The binder covers a stretch of tetraacyldisaccharide 4'-kinase from Bacteroidota where a largely hydrophobic helix runs beside loops rich in lysine and arginine. It is a minibinder of 69 residues, folded into three helices. Every structure and every change in binding described here is computed, not measured.

Target sequence: MELSDFFFQMQNIYIFTPIMGIKFLLFPFQWLYLLVTGIRHLMFTTGVRKRASFPLPVICIGNISTGGTGKTPHTKYLAKLLTDNGFRVAIILRGYKRKTKGFIHCNNNHTVSDIGDEAWEYVHRLGSDVNVFVDAKRKKGIKTIIQQFPDTDVVLMDDGYQHFAVKAGFYILLSDYLNPFYNDYVLPIGNLREPRRAKKRADVIVMSKTPKVFSPLIERDLMSQIKPGPGQKVVFSYFDYEKAIPVYSENQNSIELPKNLYSAFLLTGIANPYPLEEHLKRNCIELYTHAFADHHEFTVKEIENITKDFSGYLMKNKAIFTTEKDIARLLNADIKEKLVDLPLFCIPVSIGLHPNKEIDFDNLILDYVKQYSRNS

Starting binder: SKILAKIFEHAVKLADDEFDPDDQKRIYQEFESWARKNAKSPADQDHGGIFLAFMKWFYFFNFGLDIDQ

The predicted pose of the binder on its target:
Amino acid sequence: MELSDFFFQMQNIYIFTPIMGIKFLLFPFQWLYLLVTGIRHLMFTTGVRKRASFPLPVICIGNISTGGTGKTPHTKYLAKLLTDNGFRVAIILRGYKRKTKGFIHCNNNHTVSDIGDEAWEYVHRLGSDVNVFVDAKRKKGIKTIIQQFPDTDVVLMDDGYQHFAVKAGFYILLSDYLNPFYNDYVLPIGNLREPRRAKKRADVIVMSKTPKVFSPLIERDLMSQIKPGPGQKVVFSYFDYEKAIPVYSENQNSIELPKNLYSAFLLTGIANPYPLEEHLKRNCIELYTHAFADHHEFTVKEIENITKDFSGYLMKNKAIFTTEKDIARLLNADIKEKLVDLPLFCIPVSIGLHPNKEIDFDNLILDYVKQYSRNS
Amino acid sequence: SKILAKIFEHAVKLADDEFDPDDQKRIYQEFESWARKNAKSPADQDHGGIFLAFMKWFYFFNFGLDIDQ
Repeated sequence: MELSDFFFQMQNIYIFTPIMGIKFLLFPFQWLYLLVTGIRHLMFTTGVRKRASFPLPVICIGNISTGGTGKTPHTKYLAKLLTDNGFRVAIILRGYKRKTKGFIHCNNNHTVSDIGDEAWEYVHRLGSDVNVFVDAKRKKGIKTIIQQFPDTDVVLMDDGYQHFAVKAGFYILLSDYLNPFYNDYVLPIGNLREPRRAKKRADVIVMSKTPKVFSPLIERDLMSQIKPGPGQKVVFSYFDYEKAIPVYSENQNSIELPKNLYSAFLLTGIANPYPLEEHLKRNCIELYTHAFADHHEFTVKEIENITKDFSGYLMKNKAIFTTEKDIARLLNADIKEKLVDLPLFCIPVSIGLHPNKEIDFDNLILDYVKQYSRNS
Repeated sequence: SKILAKIFEHAVKLADDEFDPDDQKRIYQEFESWARKNAKSPADQDHGGIFLAFMKWFYFFNFGLDIDQ
């Protein structure tokens, strides 16, 4: 057996999705992952690698889990809060799964292939008061923003909690109510990108996807498990699903959502569709889900199968639903051709914050950003 | 051993979150080439294979990069 064939066989074994119940085979990967992430942490805390600070506010929004915490809706909330208060906002992200390289100032003409699905969503959903940028090297990217867009008041570093090369001035850690960081383990055994103790770096922990009915008893229990440190704030958020809108703009006036919806067909590639599924179940008699992996690129064949299932269903009170994140991936001409004549809608999501007598989240953010205005 | 020291050397390279995707492919290929020449014992071949599989998983998981392509 040649060495290359041996390495190929080993790669296939460890890259293949782990089988539940064989967790002890994953411990070498967890130890290597902890080694790599531990070295990264030490490089920056000891000063072997420099951390960049900037002369404007930088807010880091991120998580220590591997997805599904609601970063995009929360980043949109922050951007709107800041622009509504007169601040010029820049959002920077790495551009996950884009085909381009380097620094890009995103615009409406860019495709998902150019900038990634998250940056595409920000450009199309946020107003012109928000500039969106992609760069894997966020340190260089923020420096470029300051140089080329000097009127920028604040930078939102999306999914930057593990990006130690940048020292943000304010850290927001998101954790999913249903899959909280304190009940989880580091990859690949669990879903954490860092050990639980990494929560200590956050100025604010946001527990996301909490129920809309949120009792003081539930809050007290969560606080006892989060165990916030001195000065660390905890707030609780929930998803607020908005009125459905047509995915394709030419259908704005010609396709209407049935008033008495019987069947809902969910087409999505998001990390955790469960909250949206529960929302849809409350608004229809039957739910049929076509759920794919996070960041999934739909194929024509997959779409043909979904349209066949939908069209074969004889009830007229039916519609297809998707998410804001999925819209960008449905604009491909071959895919649009299959879907444009169907009642395809997006359900936008925003967040709400549960009331807190001690903590005003909006003012925490605004106060941080205003400090830099006094010093400029 | 030589293989464990080399694994540690490449773990340090993986720790740098400023890596360009092209640099990441180069780091993978450097280890693969080195292991092909130097992993002679069955134990060394096992350690090298585990680390290659780990690197492929790590880059795919964190960056969406299929390092073999």

Each round mutates the best design so far, the incumbent, and is judged against it.

## Round 1: F8I+D20E+A35E

Will the target be bound less tightly after F8I+D20E+A35E?

Prediction: Yes, far less tightly.

The binder's Phe8, in helix 1, rests on the target's Leu35 and Ile39, while Asp20 only grazes the target and Ala35 makes no lasting contact. The variant cannot be placed reliably, so the lost ring is only one possible cause.

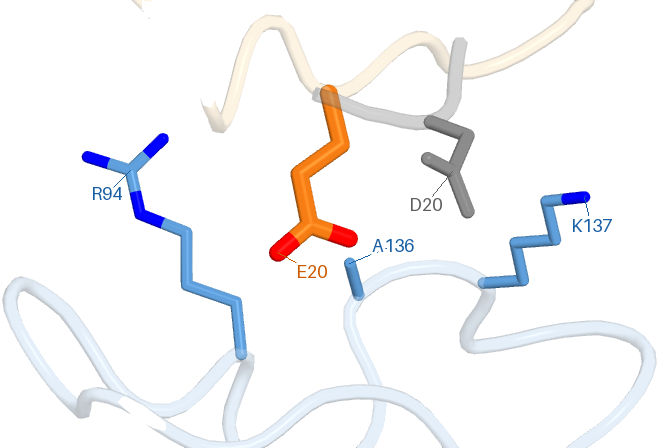
D20E overlaid on the incumbent's pose near target Lys137, with the old side chain gray, the new one orange and target residues blue. Only one of the repeated predictions is pictured each time, with dashes for its possible hydrogen bonds; the description keeps to bonds found in a majority of the models.

## Round 2: L14N+G49I+F54I

What does L14N+G49I+F54I do to binding?

Prediction: It severely impairs binding.

The binder's Phe54, in helix 3, nestles among target Phe29, Leu32, Tyr33 and Val36, and its Leu14 also meets Val36. No dependable bound structure emerges. Removing the ring and making position 14 polar plausibly spoils this hydrophobic patch, though bulk at Gly49 may contribute.

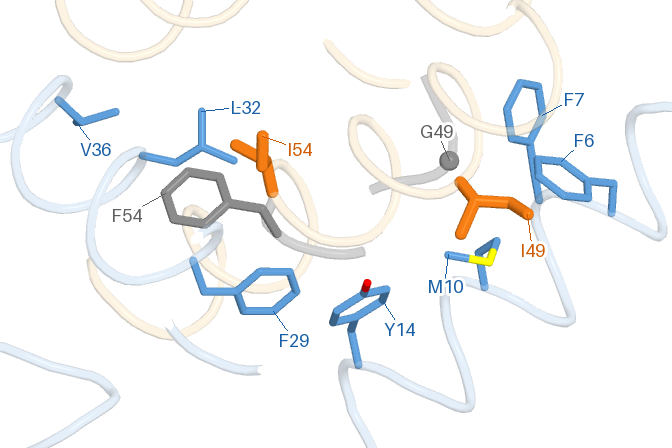
F54I and G49I overlaid on the incumbent's pose, with target Phe7, Phe29, Leu32 and Val36.

## Round 3: A39L+I50W+F61Y

True or false: would A39L+I50W+F61Y favor binding relative to the incumbent?

Prediction: False; it would strongly disfavor binding.

Binder Ile50 touches target Phe29, and binder Phe61 lies against target Thr66 and Leu187. All three replacements are larger, so crowding is possible, but the variant's placement is too uncertain to tell.

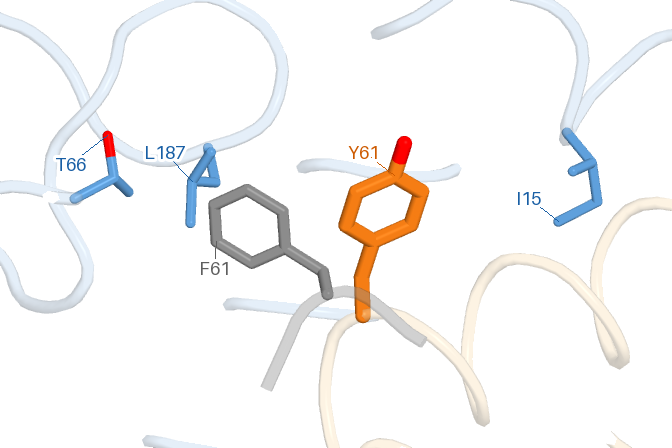
F61Y overlaid on the incumbent's pose, with target Ile15, Thr66 and Leu187.

## Round 4: L52F+A53T

Assume L52F+A53T is introduced. Is binding expected to drop?

Prediction: Yes, sharply.

In binder helix 3, Leu52 has no steady partner on the target, and Ala53 merely brushes target Phe29. These sparse contacts do not explain why the variant finds no convincing fit.

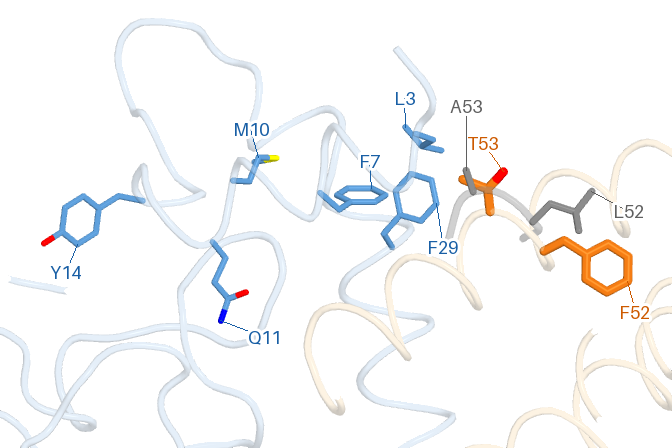
A53T and L52F, with target Phe7, Met10, Tyr14 and Phe29.

## Round 5: A15T+D22E+I50M

How does A15T+D22E+I50M affect affinity?

Prediction: Affinity decreases greatly.

Binder Ala15 tucks against target Val36, Ile39 and Arg40, its backbone hydrogen bonding to that arginine. Branched threonine may fit poorly there. However, the other mutations alter a salt bridge partner of target Lys101 and a neighbor of target Phe29, and no reliable complex separates these effects.

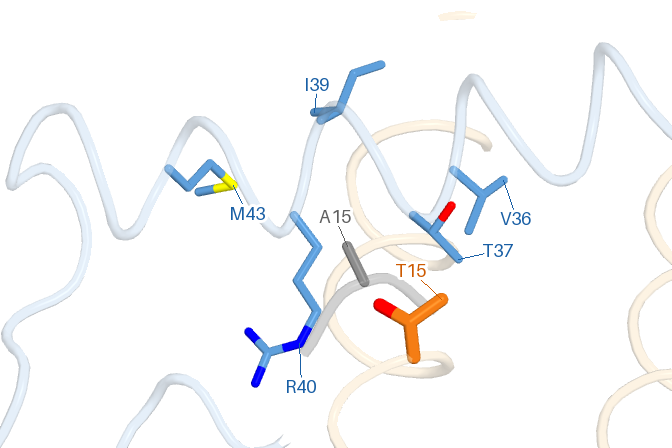
A15T, with target Val36, Ile39, Arg40 and Met43.

## Round 6: Y28W+G49S

What happens to recognition of the target with Y28W+G49S?

Prediction: Recognition suffers badly.

Neither binder position holds a steady contact with the target, yet the variant has no trustworthy placement. The contacts offer no explanation, and the starting design remains the incumbent.

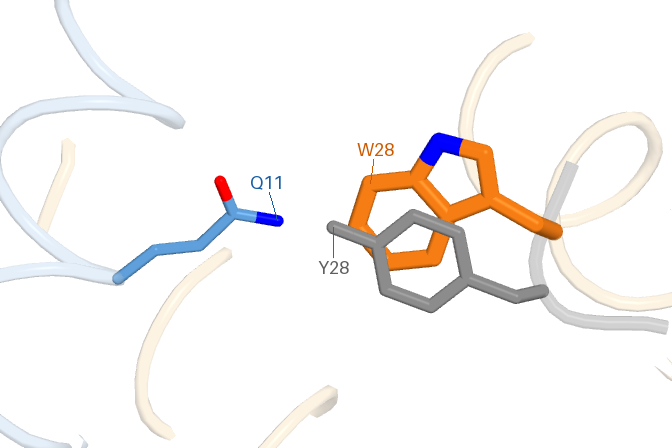
Y28W overlaid on the incumbent's pose, with target Gln11.

## Round 7: D46L+F61Q

Will the target be held less tightly after D46L+F61Q?

Prediction: No, more tightly.

Binder Gln61 keeps the phenylalanine's contact with target Leu187 but gives up Thr66, while binder Glu18 gains packing against target His163. Position 46 has no steady target contact before or after, though leucine may stabilize helix 3 better than aspartate. Neither mutation can be credited alone, and both carry forward.

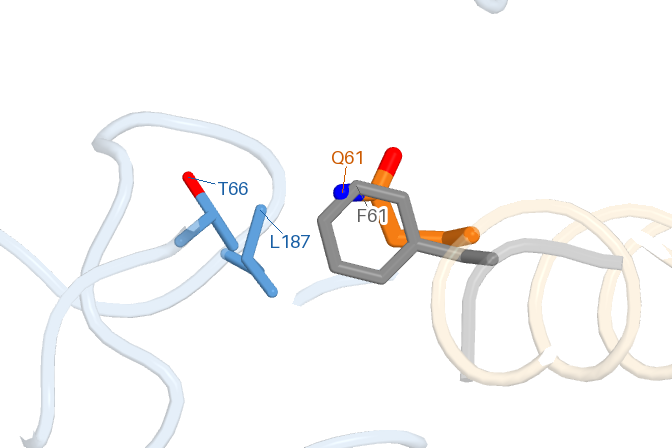
F61Q, with target Thr66 and Leu187.

## Round 8: D17E+F54M

What does D17E+F54M do to binding?

Prediction: It impairs binding.

The longer Glu17 in the binder's loop gains a salt bridge to target Arg40. Met54, however, retains only target Leu32, letting go of Phe29, Tyr33 and Val36. The lost aromatic packing probably outweighs both the new charge pair and fresh contacts with target Tyr96 and Lys97.

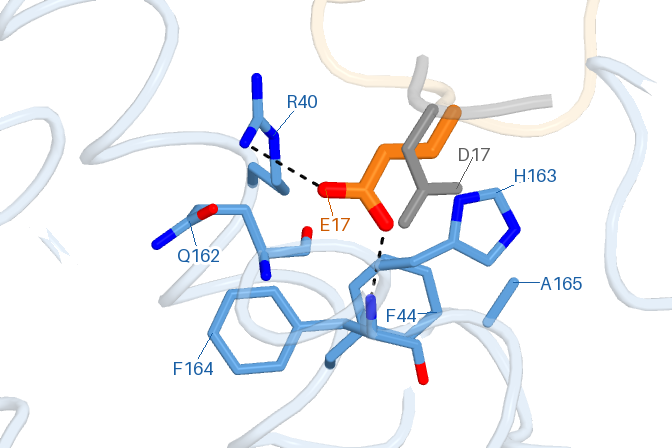
D17E, with target Arg40, His163 and Phe164.

## Round 9: G48Y+F54L

True or false: would G48Y+F54L favor binding?

Prediction: False; it would heavily disfavor binding.

Binder Leu54 reaches target Leu32 and Tyr33 but misses Phe29 and Val36, suggesting that hydrophobicity cannot replace a ring's breadth. The binder's Asp17 also loses its hold on target His163 and Phe164. The new Tyr48 finds no lasting target partner and could share the blame.

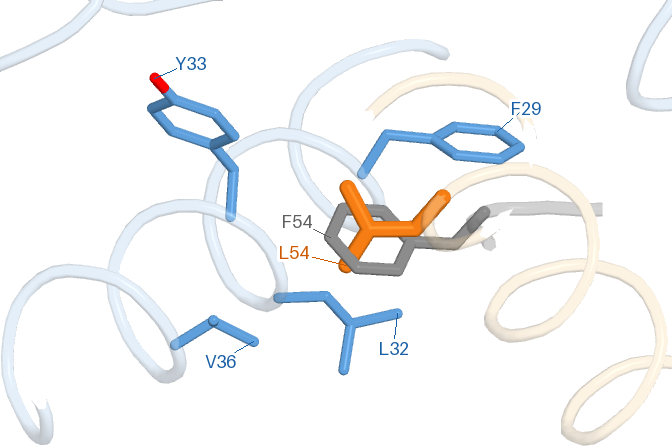
F54L, with target Phe29, Leu32, Tyr33 and Val36.

## Round 10: F54N+N62T

Suppose F54N+N62T is introduced. Is binding expected to fall?

Prediction: Yes, steeply.

Binder Thr62 preserves the backbone hydrogen bond to target Arg94. Small, polar Asn54 only skims target Phe29 and Leu32, making the poorly covered hydrophobic patch the likelier cause.

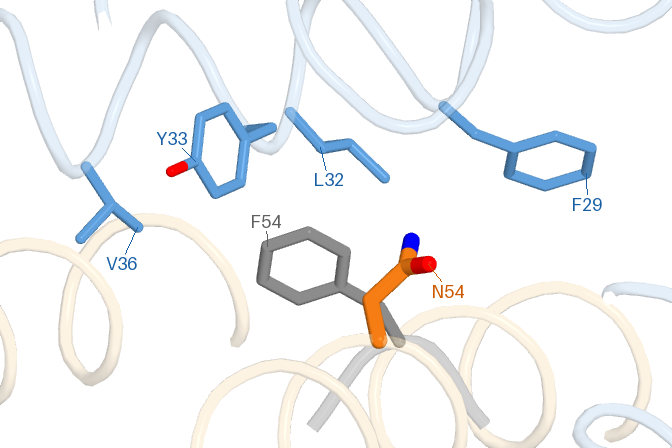
F54N, with target Phe29, Leu32, Tyr33 and Val36.

## Round 11: R36K+Q45M+G49E

What is the effect of R36K+Q45M+G49E on affinity?

Prediction: Affinity decreases greatly.

Binder Gln45 and Gly49 lightly touch target Leu3 and Phe7, respectively, and binder Arg36 has no steady contact. The variant cannot be positioned with confidence. Every replacement of Gly49 so far accompanies a large predicted loss, hinting at limited room, but none is tested alone.

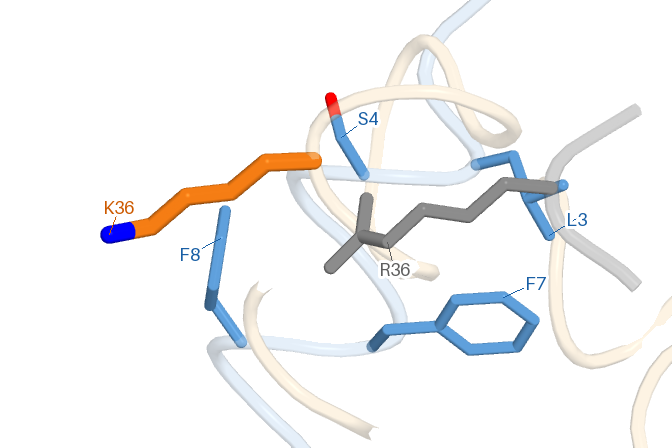
R36K overlaid on the incumbent's pose, with target Leu3, Ser4, Phe7 and Phe8.

## Round 12: F8Y+A53F+F63W

How well does the binder recognize the target after F8Y+A53F+F63W?

Prediction: Recognition improves.

Binder Trp63 keeps its predecessor's contact with target Arg94, extends to Ala136 and forms a backbone-to-backbone hydrogen bond with Lys97. A broad indole plausibly suits arginine's long side chain and flat tip. Binder Phe53 offers an aromatic partner to target Phe29, whereas Tyr8 retreats to a glancing touch on target Ile39. Binder Asp17 also gains packing against target Arg40 and Ala165. All three mutations carry forward.

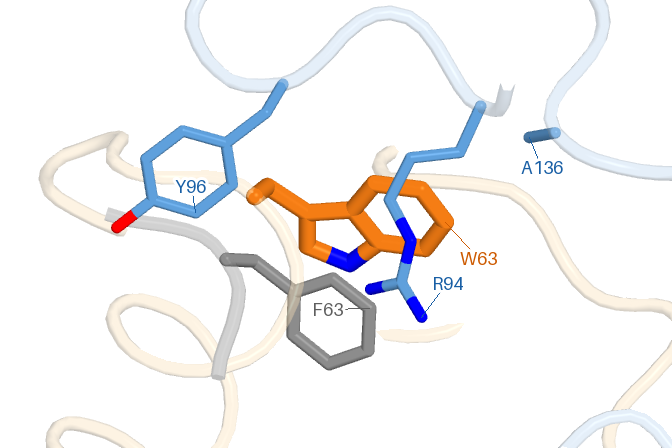
F63W, with target Arg94, Tyr96 and Ala136.

## Round 13: F19L+I50G+W63F

Will the target be bound less tightly after F19L+I50G+W63F?

Prediction: Yes, much less tightly.

Glycine removes the binder side chain that position 50 lays on target Phe29, and may loosen helix 3. The well-connected Trp63 and lightly engaged Phe19 shrink too. Without a credible bound structure, the cause stays open.

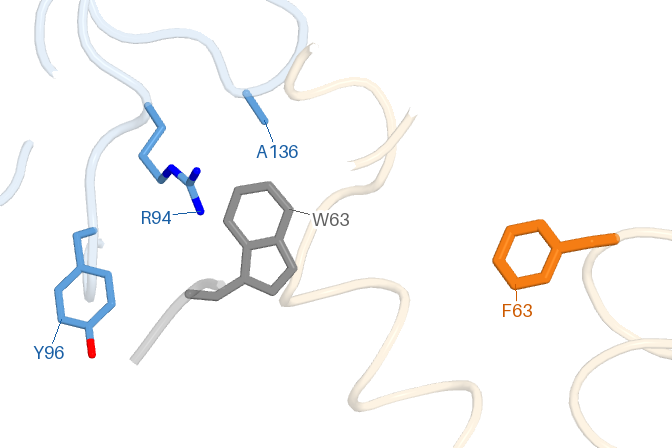
W63F overlaid on the incumbent's pose, with target Arg94, Tyr96 and Ala136.

## Round 14: A15Q+D16Y+E18D

What does A15Q+D16Y+E18D do to binding?

Prediction: It greatly impairs binding.

Binder Tyr16 cannot keep aspartate's salt bridge to target Arg49. The shortened Asp18 pairs with that arginine instead, abandoning glutamate's hydrogen bonds to target His163 and the backbone of Arg138 and Lys139. Binder Gln15 gains contacts, but the whole binder shifts. The new interactions apparently fail to repay those lost.

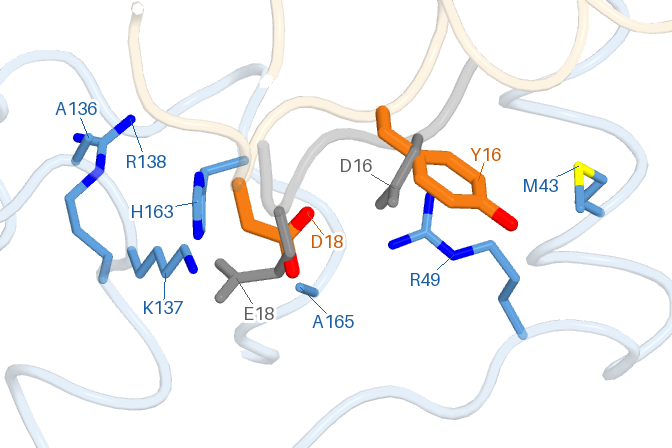
E18D and D16Y, with target Met43, Arg49, Lys137 and His163.

## Round 15: Y8F+W63F

True or false: would Y8F+W63F favor binding?

Prediction: False; it would disfavor binding.

Binder Phe8 settles back onto target Leu35 and Ile39, while Phe63 keeps target Arg94 but loses Ala136 and the Lys97 hydrogen bond. A predicted decline despite fuller packing at position 8 suggests that the tryptophan matters.

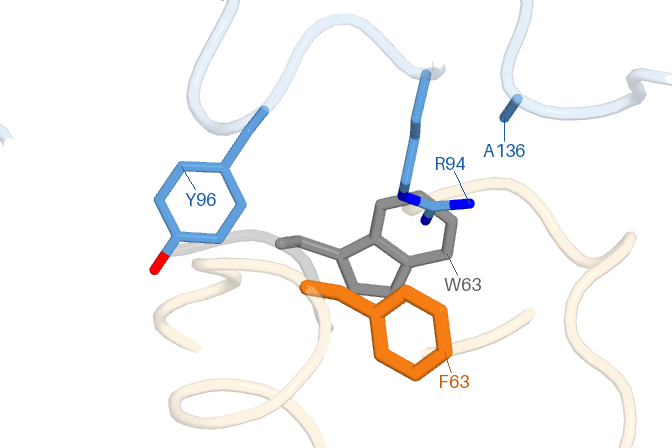
W63F, with target Arg94, Tyr96 and Ala136.

## Round 16: F53A+W63F

Assume F53A+W63F is introduced. Is binding expected to drop?

Prediction: Yes, by a wide margin.

Binder position 63 sheds the same contacts again. Ala53 still meets target Phe29, though with a much smaller side chain, and binder Asp17 loses interactions with target Phe44, His163 and Ala165. The steeper predicted fall than in round 15 hints that Phe53 helps, although those variants also differ at position 8.

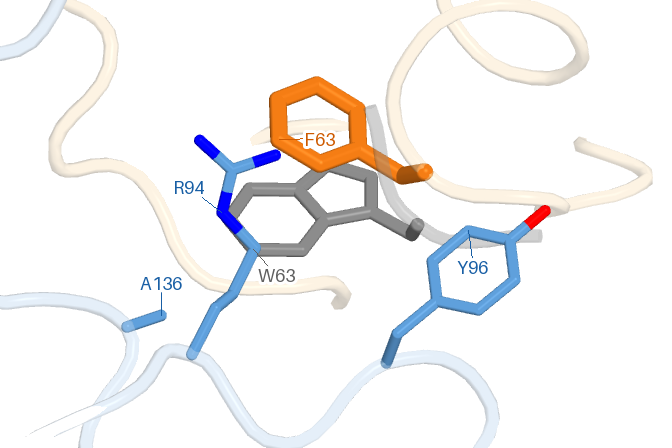
W63F beside target Arg94, Tyr96 and Ala136.

## What this target wants

The best design comes from round 12 and carries F8Y+D46L+A53F+F61Q+F63W. It is predicted to bind far better than the start, with a confidently modeled interface.

Final binder: SKILAKIYEHAVKLADDEFDPDDQKRIYQEFESWARKNAKSPADQLHGGIFLFFMKWFYFQNWGLDIDQ

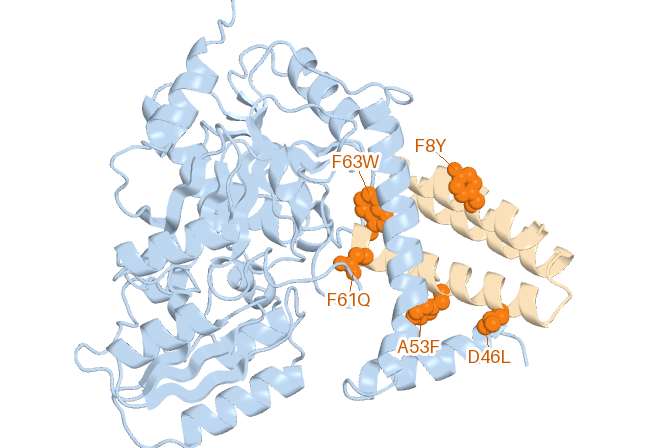
The final complex, with the target pale blue, the binder pale orange and side chains that differ from the start as orange spheres.

The predictions favor broad hydrophobic cover over the target's Phe29, Leu32, Tyr33 and Val36. The binder's Phe54 is central, supported by Leu14, Ile50, Phe51, Phe53, Trp57 and Phe58. Every variant replacing it fares worse, though always alongside other mutations.

They also favor a small residue at binder position 15, followed by acidic side chains facing the target's basic loops. Binder Asp16, Asp22 and Asp23 pair with target Arg49, Lys101 and Lys137, respectively, while Asp17 and Glu18 hydrogen bond around target His163. At the end of binder helix 3, tryptophan appears preferred at position 63, against target Arg94 and Ala136, and position 61 can be polar.

The same predictions argue against shrinking the aromatics at binder positions 53, 54 and 63, adding bulk at Ala15 or Gly49, or trading away the acidic loop's charge and reach. Each preference is inferred from mutations made in combination.